Antibody variants against the cold shock-like protein CspLA

The starting design is an antibody Fv that sits on the β-strands of the bacterial cold shock-like protein CspLA, mostly through its three heavy-chain CDR loops. The structures and binding effects described here are computed estimates, and none has been measured.

Target sequence: MNKGTVKWFNADKGFGFITGEDGNDVFAHFSAIQGEGFKSLDEGQAVTFDVEEGQRGLQASNIVKD

Starting design: VH: QVQLQQSGPRLVRPSQTLSLTCAISGDSVTSLYYWWSWIRQSPSRGLEWLGRTLLAFLQFNDYAVSVKSRITVNPDTSRNQFTLQLNSVTPEDTALYYCARDDDYERDRYSYLDYWGQGTLVTVSS VL: QSALTQPASVSGSPGQSITISCTGTSSDVDGYVGFSWYQQHPDKAPKVLLYENSKRPSGVSSRFSGSKSGNTASLTISGLQAEDQADYHCSSVIDDDIRVFGGGTKLTVL

Here is the predicted structure of the unmutated complex.
């Protein structure tokens, strides 16, 4: 379980980035956002998440808004 | 270090398709962080951005209005490259063509082009 | 696609400071976000000098600085050197995804 802050999120394209407390930027797809309602994030929003490392870069999963 | 190496024909006849390739070393065309752009330069229009691609959970493309009906930009994951196709060319498409890495992840809508290919002069003439 | 207006040429002497302007032609101040600046020597590809209006990539001299006021961006080169003689292009993003370039400015170092 990692903590971070939403760097930005483009609601029209459905993705953005989270900056973790470790300083790494992690790709965030809208489908990884937990909860009901509209799947979006706001710049500066505090979140918790899991990190999946792949050859394409870091991806967030199980994103929960604080 | 990221390097972009361009290739493709330098002479294209009117009404044909202009096709160029940009090979990437030091990075991946599948990177979740970077878009890949094409730009051209001519004496009459200066630098003109044409379009870009990002291969994320699906392929995203953004194209300049002036060429939107004729342009396709595609990643090629097997060769770690991306391509430009510009259909139905006229002599007005004669220009020096560049590929570039497009950093739009630092701040959305604040993209910049940090690595450029060396350019390919394409002449459209009968 | 909206034009960005730059002066066609500017000149300065070694050691002086010069400023190159870049003005969006739209009256919508928020229509031009994120200015970037590129230096281009003859027969060479452009090289990024500034992004996000004023940020410098690693390896770019602090002699290059930038600012934005309304829809006008400015590139300032301090301590002008002979090697700064080149073309300078501003660029911005409009409508979230559409990149536009200025016409370019030729800098002559006397």
């Amino acid at each position: 379980m990692n903590k971070g802050t939403v760097k930005w999120f483009n609601a029209d394209k459905g993705f953005g980035f989270i900056t973790g407390e470790d300083g790494n930027d992690v790709f965030a797809h809208f489908s990884a956002i937990q909860g009901e309602g509209f799947k979006s994030l706001d710049e500066g929003q505090a979140v918790t998440f899991d990190v999946e490392e792949g050859q394409r870069g870091l991806q967030a999963s199980n994103i929960v808004k604080d | 270090q990221v390097q972009l190496q361009q290739s493709g024909p330098r002479l294209v006849r009117p009404s044909q398709t202009l096709s160029l390739t940009c090979a990437i070393s030091g990075d991946s065309v599948t990177s979740l962080y970077y878009w890949w752009s094409w730009i051209r330069q001519s004496p009459s229009r200066g630098l003109e951005w044409l379009g870009r691609t990002l291969l994320a959970f699906l392929q995203f493309n953004d194209y300049a209005v002036s060429v939107k009906s004729r342009i396709t930009v595609n990643p090629d994951t097997s060769r770690n490259q991306f391509t430009l196709q510009l259909n139905s060319v006229t002599p007005e498409d004669t220009a020096l063509y560049y590929c570039a890495r497009d950093d739009d992840y630092e701040r959305d809508r604040y993209s910049y082009l940090d690595y450029w290919g060396q350019g390919t002069l394409v002449t459209v003439s009968s | 696609q909206s034009a960005l207006t730059q002066p066609a040429s500017v000149s300065g002497s070694p050691g002086q400071s010069i400023t190159i302007s870049c003005t969006g032609t739209s009256s919508d101040v928020d229509g031009y976000v994120g200015f970037s600046w590129y230096q281009q020597h003859p027969d060479k590809a452009p090289k990024v000098l500034l992004y996000e209006n004023s940020k410098r990539p690693s390896g770019v001299s602090s002699r290059f600085s930038g600012s934005k006021s309304g829809n006008t961006a400015s590139l300032t080169i301090s301590g002008l050197q002979a090697e700064d003689q080149a073309d300078y292009h501003c660029s911005s993003v409009i409508d979230d995804d559409i990149r536009v370039f200025g016409g370019g400015t030729k800098l002559t170092v006397l």

Binder residues carry H: for the heavy chain or L: for the light chain, and residues without a prefix belong to the target. Numbering is sequential along each chain and follows no antibody scheme.

The target presents an aromatic face of W8, F15, F17 and F27, bordered by charged residues. In CDR-H1, H:T30 and H:L32 meet R56, while H:Y33 lies against F17. CDR-H2 covers F15 and F27, and CDR-H3 runs past K7, W8 and N10. K13 lies against H:W35 and H:F60 and forms salt bridges with H:D62 and L:D97. Each round makes replacements in the parent, meaning the best design so far.

Round 1 makes H:Y33D/H:F60T, and predicted binding suffers badly. In the parent, H:Y33 rests on F17 and hydrogen bonds to the backbone of D25 and L58, while H:F60 covers K13 and F15. The variant cannot be placed reliably on the target. Trading two rings for small polar groups probably removes needed packing, though neither replacement can be singled out.

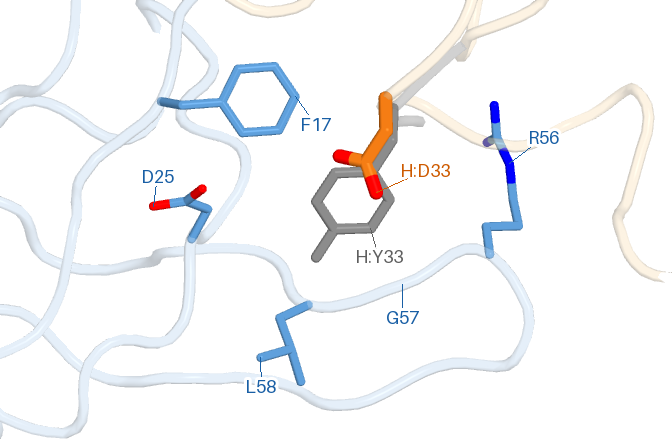
H:Y33D is laid onto the parent's pose near target F17, D25 and L58, with the old side chain gray, the new one orange and target residues blue. Here and below, any dashes link polar atoms that lie close in one sampled model; a bond that most other predictions lack is treated as absent in the text.

With H:T30D/H:F57L in place in round 2, the binder is predicted to fall far short of the parent. H:T30 touches R56 and hydrogen bonds to it through its own backbone, and H:F57 lies against F15 and H29. An aspartate near an arginine might seem attractive, but no dependable binding arrangement emerges, and the two effects cannot be separated.

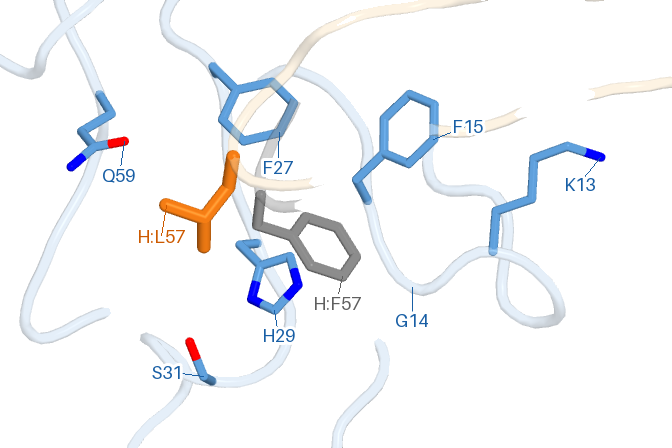
H:F57L is shown with target F15, F27 and H29.

Once H:F57Y is made in round 3, the binder is expected to grip the target far more loosely than the parent does. The replacement only adds a hydroxyl to the ring that meets F15 and H29, yet the complex becomes uncertain. That hydroxyl may lack room or a hydrogen-bonding partner.

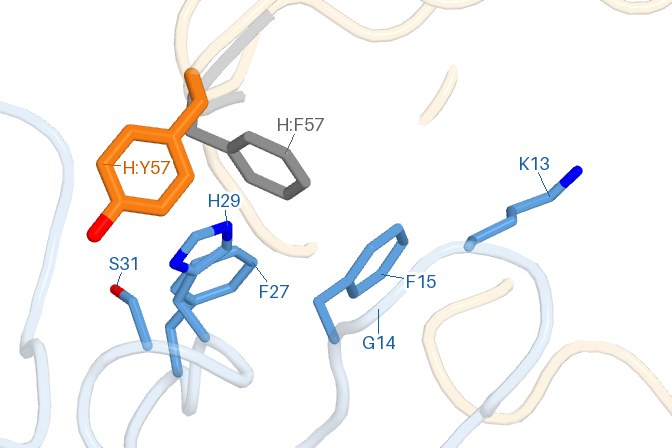
H:F57Y is laid onto the parent's pose beside target G14, F15 and H29.

In round 4, the H:F60L form performs far worse than the parent in the prediction. Leucine keeps the position hydrophobic but gives up the flat ring that spans K13 and F15. With no trustworthy structure for the variant, we can only infer that size and shape matter here as well as hydrophobicity.

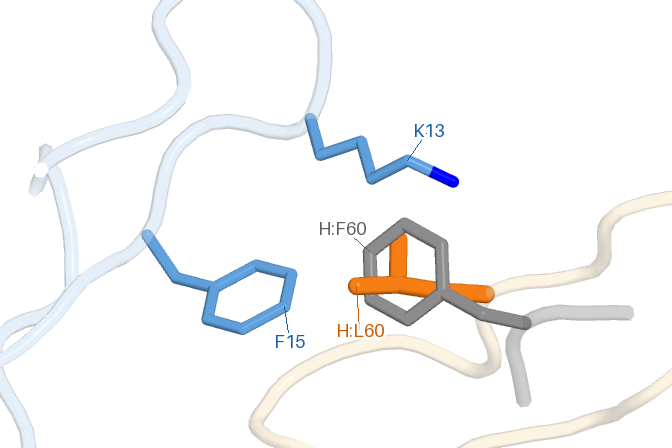
H:F60L is shown with target K13 and F15.

What H:Y33F produces in round 5 is much weaker predicted binding. Phenylalanine keeps a ring for F17 but lacks the hydroxyl that reaches the backbone of D25 and L58, and the binder finds no well-defined seat. The hydroxyl probably helps anchor the ring on the target.

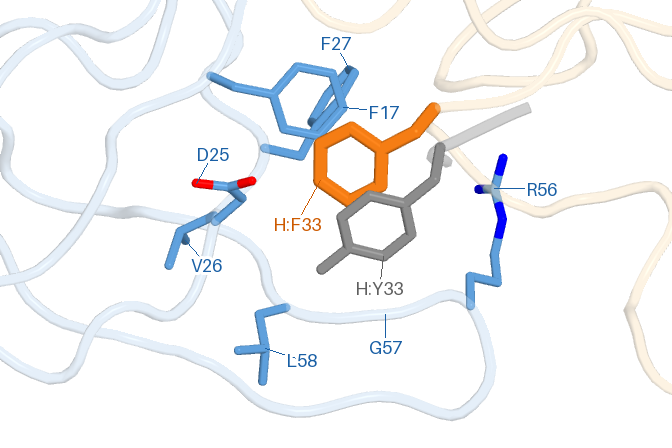
H:Y33F is laid onto the parent's pose among target F17, D25 and L58.

Computationally, the round 6 binder carrying H:L32E/H:S111D compares very unfavorably with the parent. H:L32 nestles against F27 and R56 and shares a backbone hydrogen bond with R56, whereas H:S111 has no consistent target contact. The variant's placement is unresolved. Charge against F27 is a plausible cause, but this pair does not isolate it.

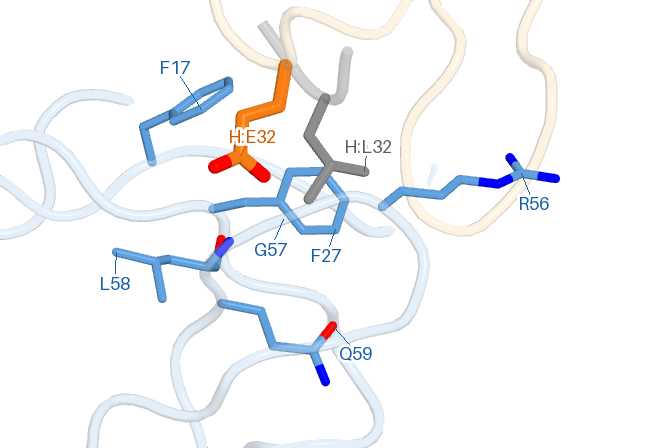
H:L32E is shown with target F27, R56 and Q59.

Round 7 makes H:Y105R, and predicted binding improves. Arginine keeps tyrosine's backbone hydrogen bond to W8 and its packing against F17, but no longer leans on D25. Elsewhere, H:Y33 gains contact with G57 and H:F57 with G14, while H:D108 comes off W8. Arginine's long chain and flat, charged tip suit an aromatic neighbor, which may explain the gain; no salt bridge to D25 appears. This variant becomes the parent.

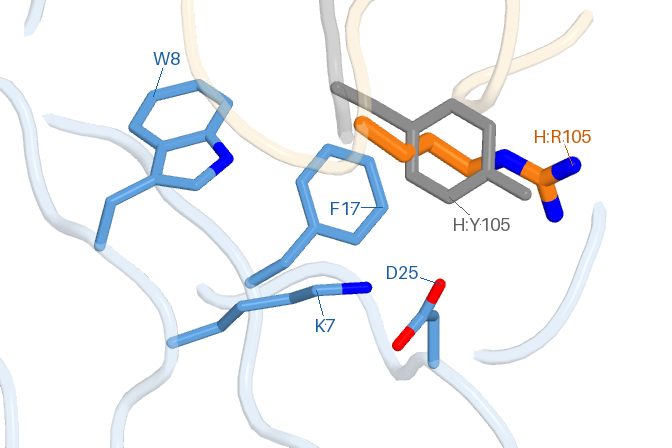
H:Y105R is shown with target K7, W8, F17 and D25.

With H:L32I in place in round 8, the modelled binder underperforms the parent. Leucine here touches F27, R56 and Q59. Isoleucine keeps the first two and the backbone bond, but exchanges Q59 for G57. H:F57 also shifts from G14 and F15 to F27 and Q59. Branching closer to the backbone seems to disturb the fit of the neighboring loop.

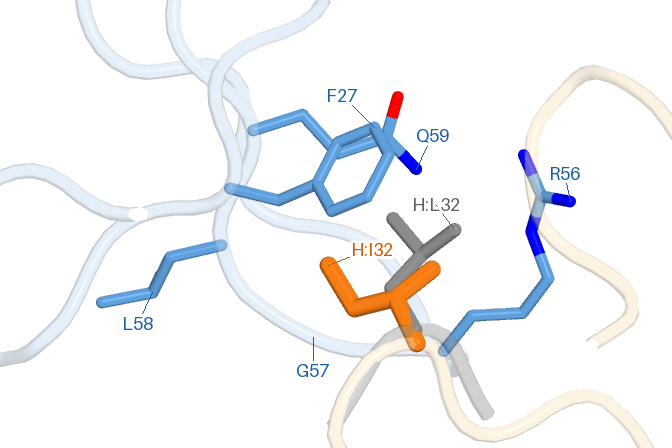
H:L32I is shown with target F27, R56, G57 and Q59.

Once L:D97L is made in round 9, the binder is expected to grip about as tightly as the parent. The salt bridge to K13 gives way to a glancing contact. It appears dispensable, perhaps because H:D62 also pairs with that lysine. The replacement is not carried forward.

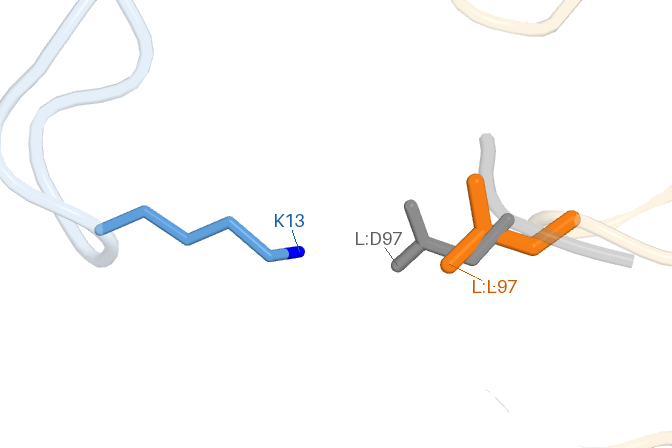
L:D97L is shown with target K13.

In round 10, the H:L32E form is predicted to perform far worse than the parent. Where leucine fits against F27, R56 and Q59, glutamate yields no convincing complex. This replacement is therefore damaging without its round 6 companion. Burying a carboxylate beside F27 probably costs more than any attraction to R56 repays.

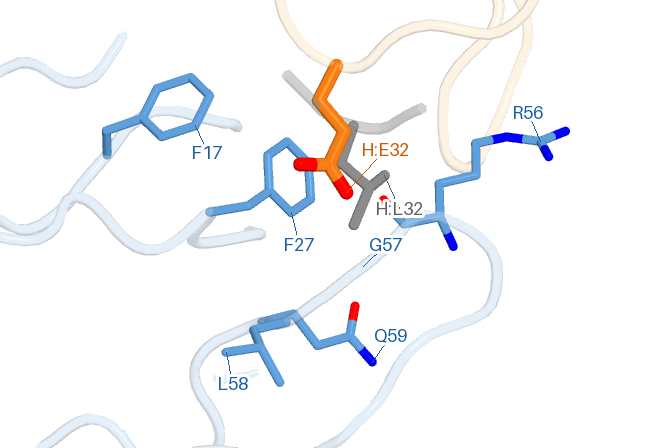
H:L32E is shown among target F17, F27, R56 and Q59.

What H:T30I/H:F57H produces in round 11 is far weaker computed binding. In the parent, H:T30 holds R56 and H:F57 touches G14, F15 and H29, but the variant's position is too uncertain to assign contacts. A more polar ring in place of H:F57 would echo round 3, although the branched isoleucine may also contribute.

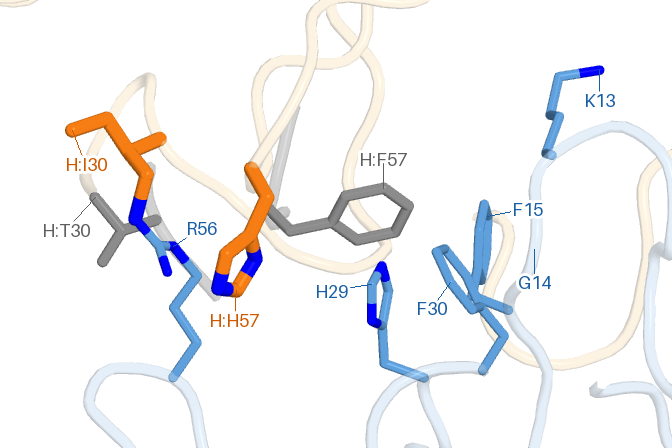
H:T30I/H:F57H is shown with target G14, F15, H29 and R56.

Computationally, the round 12 binder carrying H:R107N binds comparably to the parent. Arginine lies against W8, whereas asparagine only grazes W8 and E43. The backbone of H:D104 gains a hydrogen bond to W8, and H:F57 leaves G14. Either these changes balance or the arginine contributes little. The parent stays as it is.

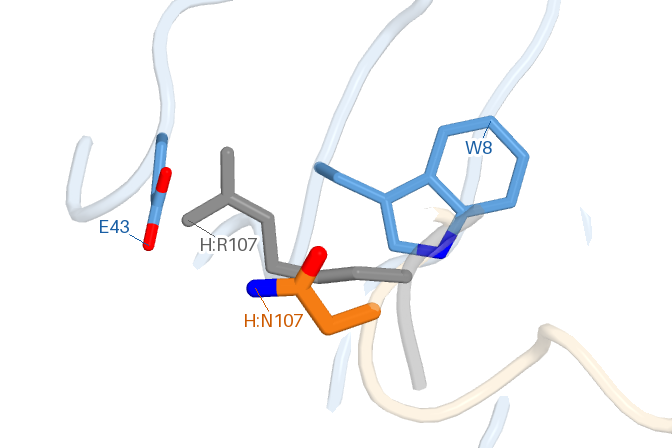
H:R107N is shown with target W8 and E43.

Round 13 makes H:W35L, and predicted binding suffers. Tryptophan supports K13, while leucine makes no lasting contact with the target. H:L54 moves from F15 to F27, H:F57 picks up F27, and H:A56 packs against R56, but the backbones of H:T30 and H:L55 lose their hydrogen bonds to R56. The large ring may help position both loops as well as cover the lysine.

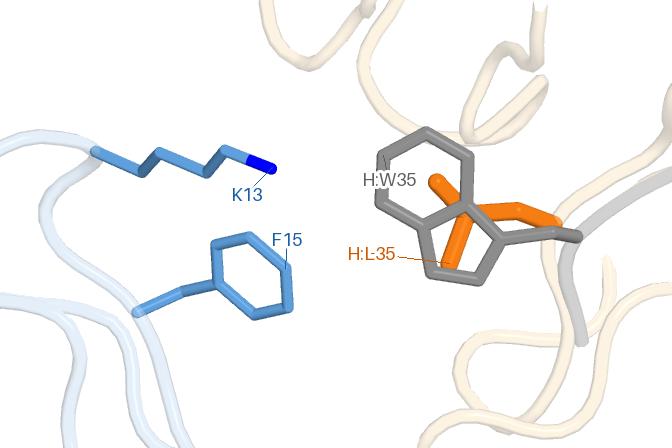
H:W35L is shown with target K13 and F15.

With H:D104M in place in round 14, the binder is predicted to outbind the parent. Aspartate merely brushes W8. Methionine packs against W8, F15 and F17, and its backbone hydrogen bonds to W8. H:D108 also returns to W8. A flexible, nonpolar chain suits this aromatic cluster, apparently enough to outweigh the loss of the H:Y33 bond to D25 and of the contacts of H:A56 with F27 and H:F57 with G14. H:D104M joins H:Y105R in the parent.

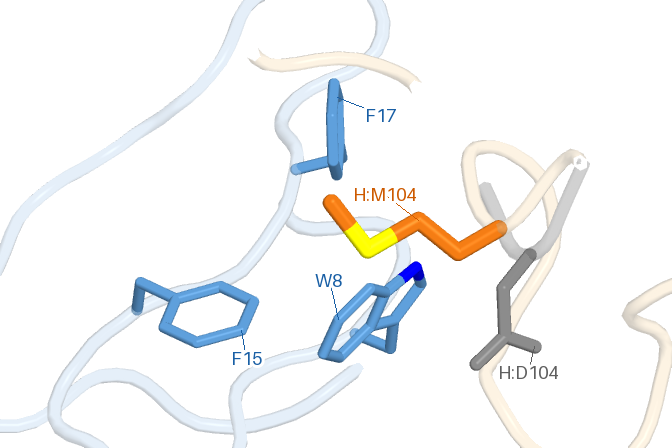
H:D104M is shown with target W8, F15 and F17.

Once H:A56L/H:R107G is made in round 15, the binder is expected to grip more tightly than the parent. Alanine's backbone bond to target R56 gives way to leucine packing against F15 and F27. Glycine scarcely reaches W8, giving up arginine's packing there and the salt bridge it makes to E43 in this parent. H:L32 gains G57, and H:F57 leaves F15. Fuller coverage of the aromatic face is a plausible explanation, but neither replacement is tested alone. Both are carried forward.

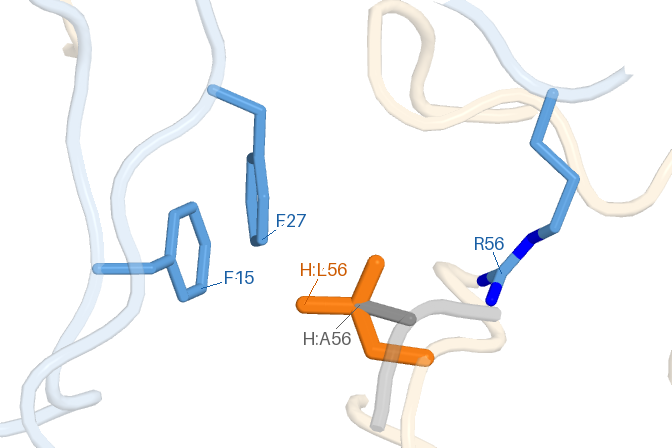
H:A56L is shown with target F15, F27 and R56.

In round 16, the H:Y33T/H:G107L form performs far worse than the parent in the model. Tyrosine touches F17 and G57 and bonds to the L58 backbone, whereas threonine only skims F17, and H:L32 also loses G57. The new leucine restores packing against W8 without rescuing the pair. Round 5 makes the missing tyrosine the likelier cause, though this round cannot prove it.

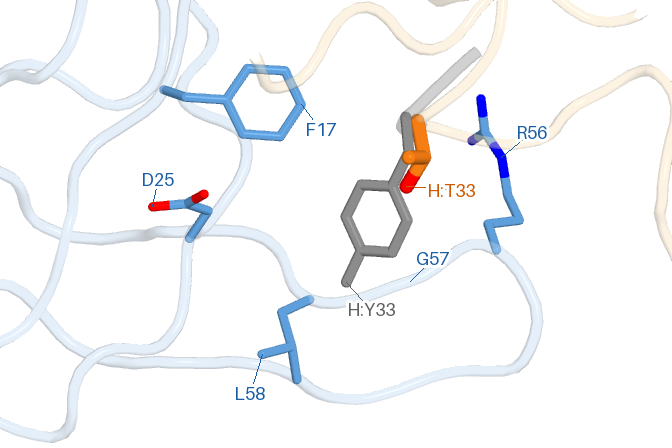
H:Y33T is shown with target F17, G57 and L58.

What H:L32M/H:F60L produces in round 17 is weaker predicted binding. Methionine keeps the contacts of H:L32 with F27, R56, G57 and Q59, including the backbone bond. H:L60 still reaches F15 but loses the packing against K13. That loss agrees with round 4, although the penalty is smaller here and methionine's share is unknown. Neither replacement is kept.

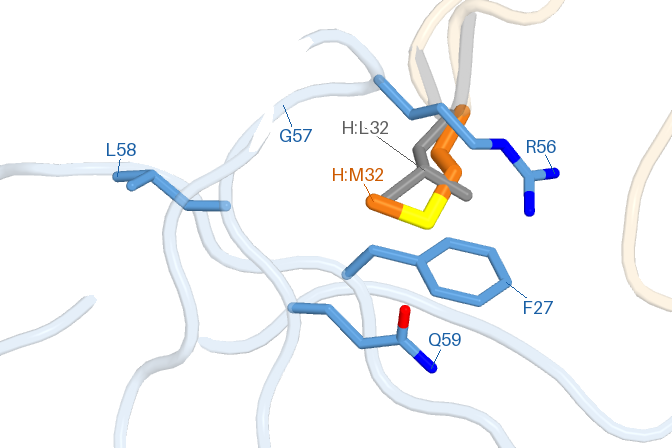
H:L32M is shown with target F27, R56, G57 and Q59.

The best design overall is the round 15 variant, which carries H:A56L/H:D104M/H:Y105R/H:R107G. It is predicted to bind far better than the start, and its interface is modelled with confidence.

Final design: VH: QVQLQQSGPRLVRPSQTLSLTCAISGDSVTSLYYWWSWIRQSPSRGLEWLGRTLLLFLQFNDYAVSVKSRITVNPDTSRNQFTLQLNSVTPEDTALYYCARDDMREGDRYSYLDYWGQGTLVTVSS VL: QSALTQPASVSGSPGQSITISCTGTSSDVDGYVGFSWYQQHPDKAPKVLLYENSKRPSGVSSRFSGSKSGNTASLTISGLQAEDQADYHCSSVIDDDIRVFGGGTKLTVL

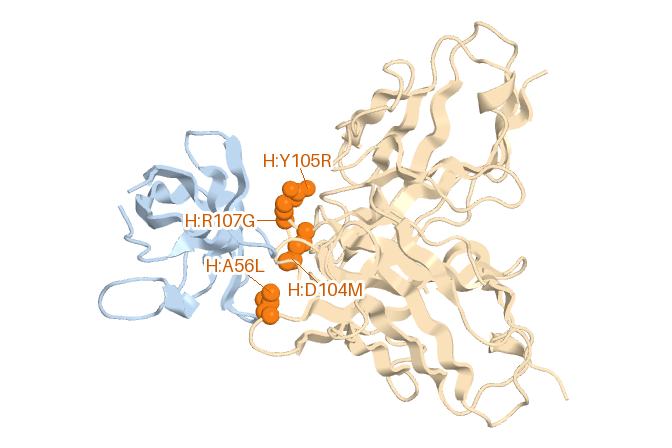
The whole final complex is shown with the target pale blue, the binder pale orange and the side chains that differ from the start as orange spheres.

For this target, the predictions favor covering the aromatic face with well-fitted nonpolar side chains: H:M104 across W8, F15 and F17, H:L54 on F15, and H:L32 on F27. H:L56 adds coverage of F15 and F27, though its benefit is seen only together with H:G107. Beside F17, they favor arginine at H:105 and tyrosine at H:33, whose hydroxyl reaches the L58 backbone. Around K13, they favor the large rings of H:W35 and H:F60, with H:D62 supplying the opposite charge. Polar contacts complete the rim: the backbones of H:T30, H:L32 and H:L55 bond to R56, H:E106 pairs with K7, and H:D108 bonds to N10.

The predictions argue against acidic side chains on the aromatic face at H:32 or H:104, branching near the backbone at H:32, losing the H:Y33 hydroxyl, and shrinking H:W35 or H:F60 to leucine. They also favor keeping H:F57, since every variant that changes it fares poorly, even though it has no steady contact in the final model. L:97 and H:107 appear more tolerant, as each accepts a replacement with little predicted effect.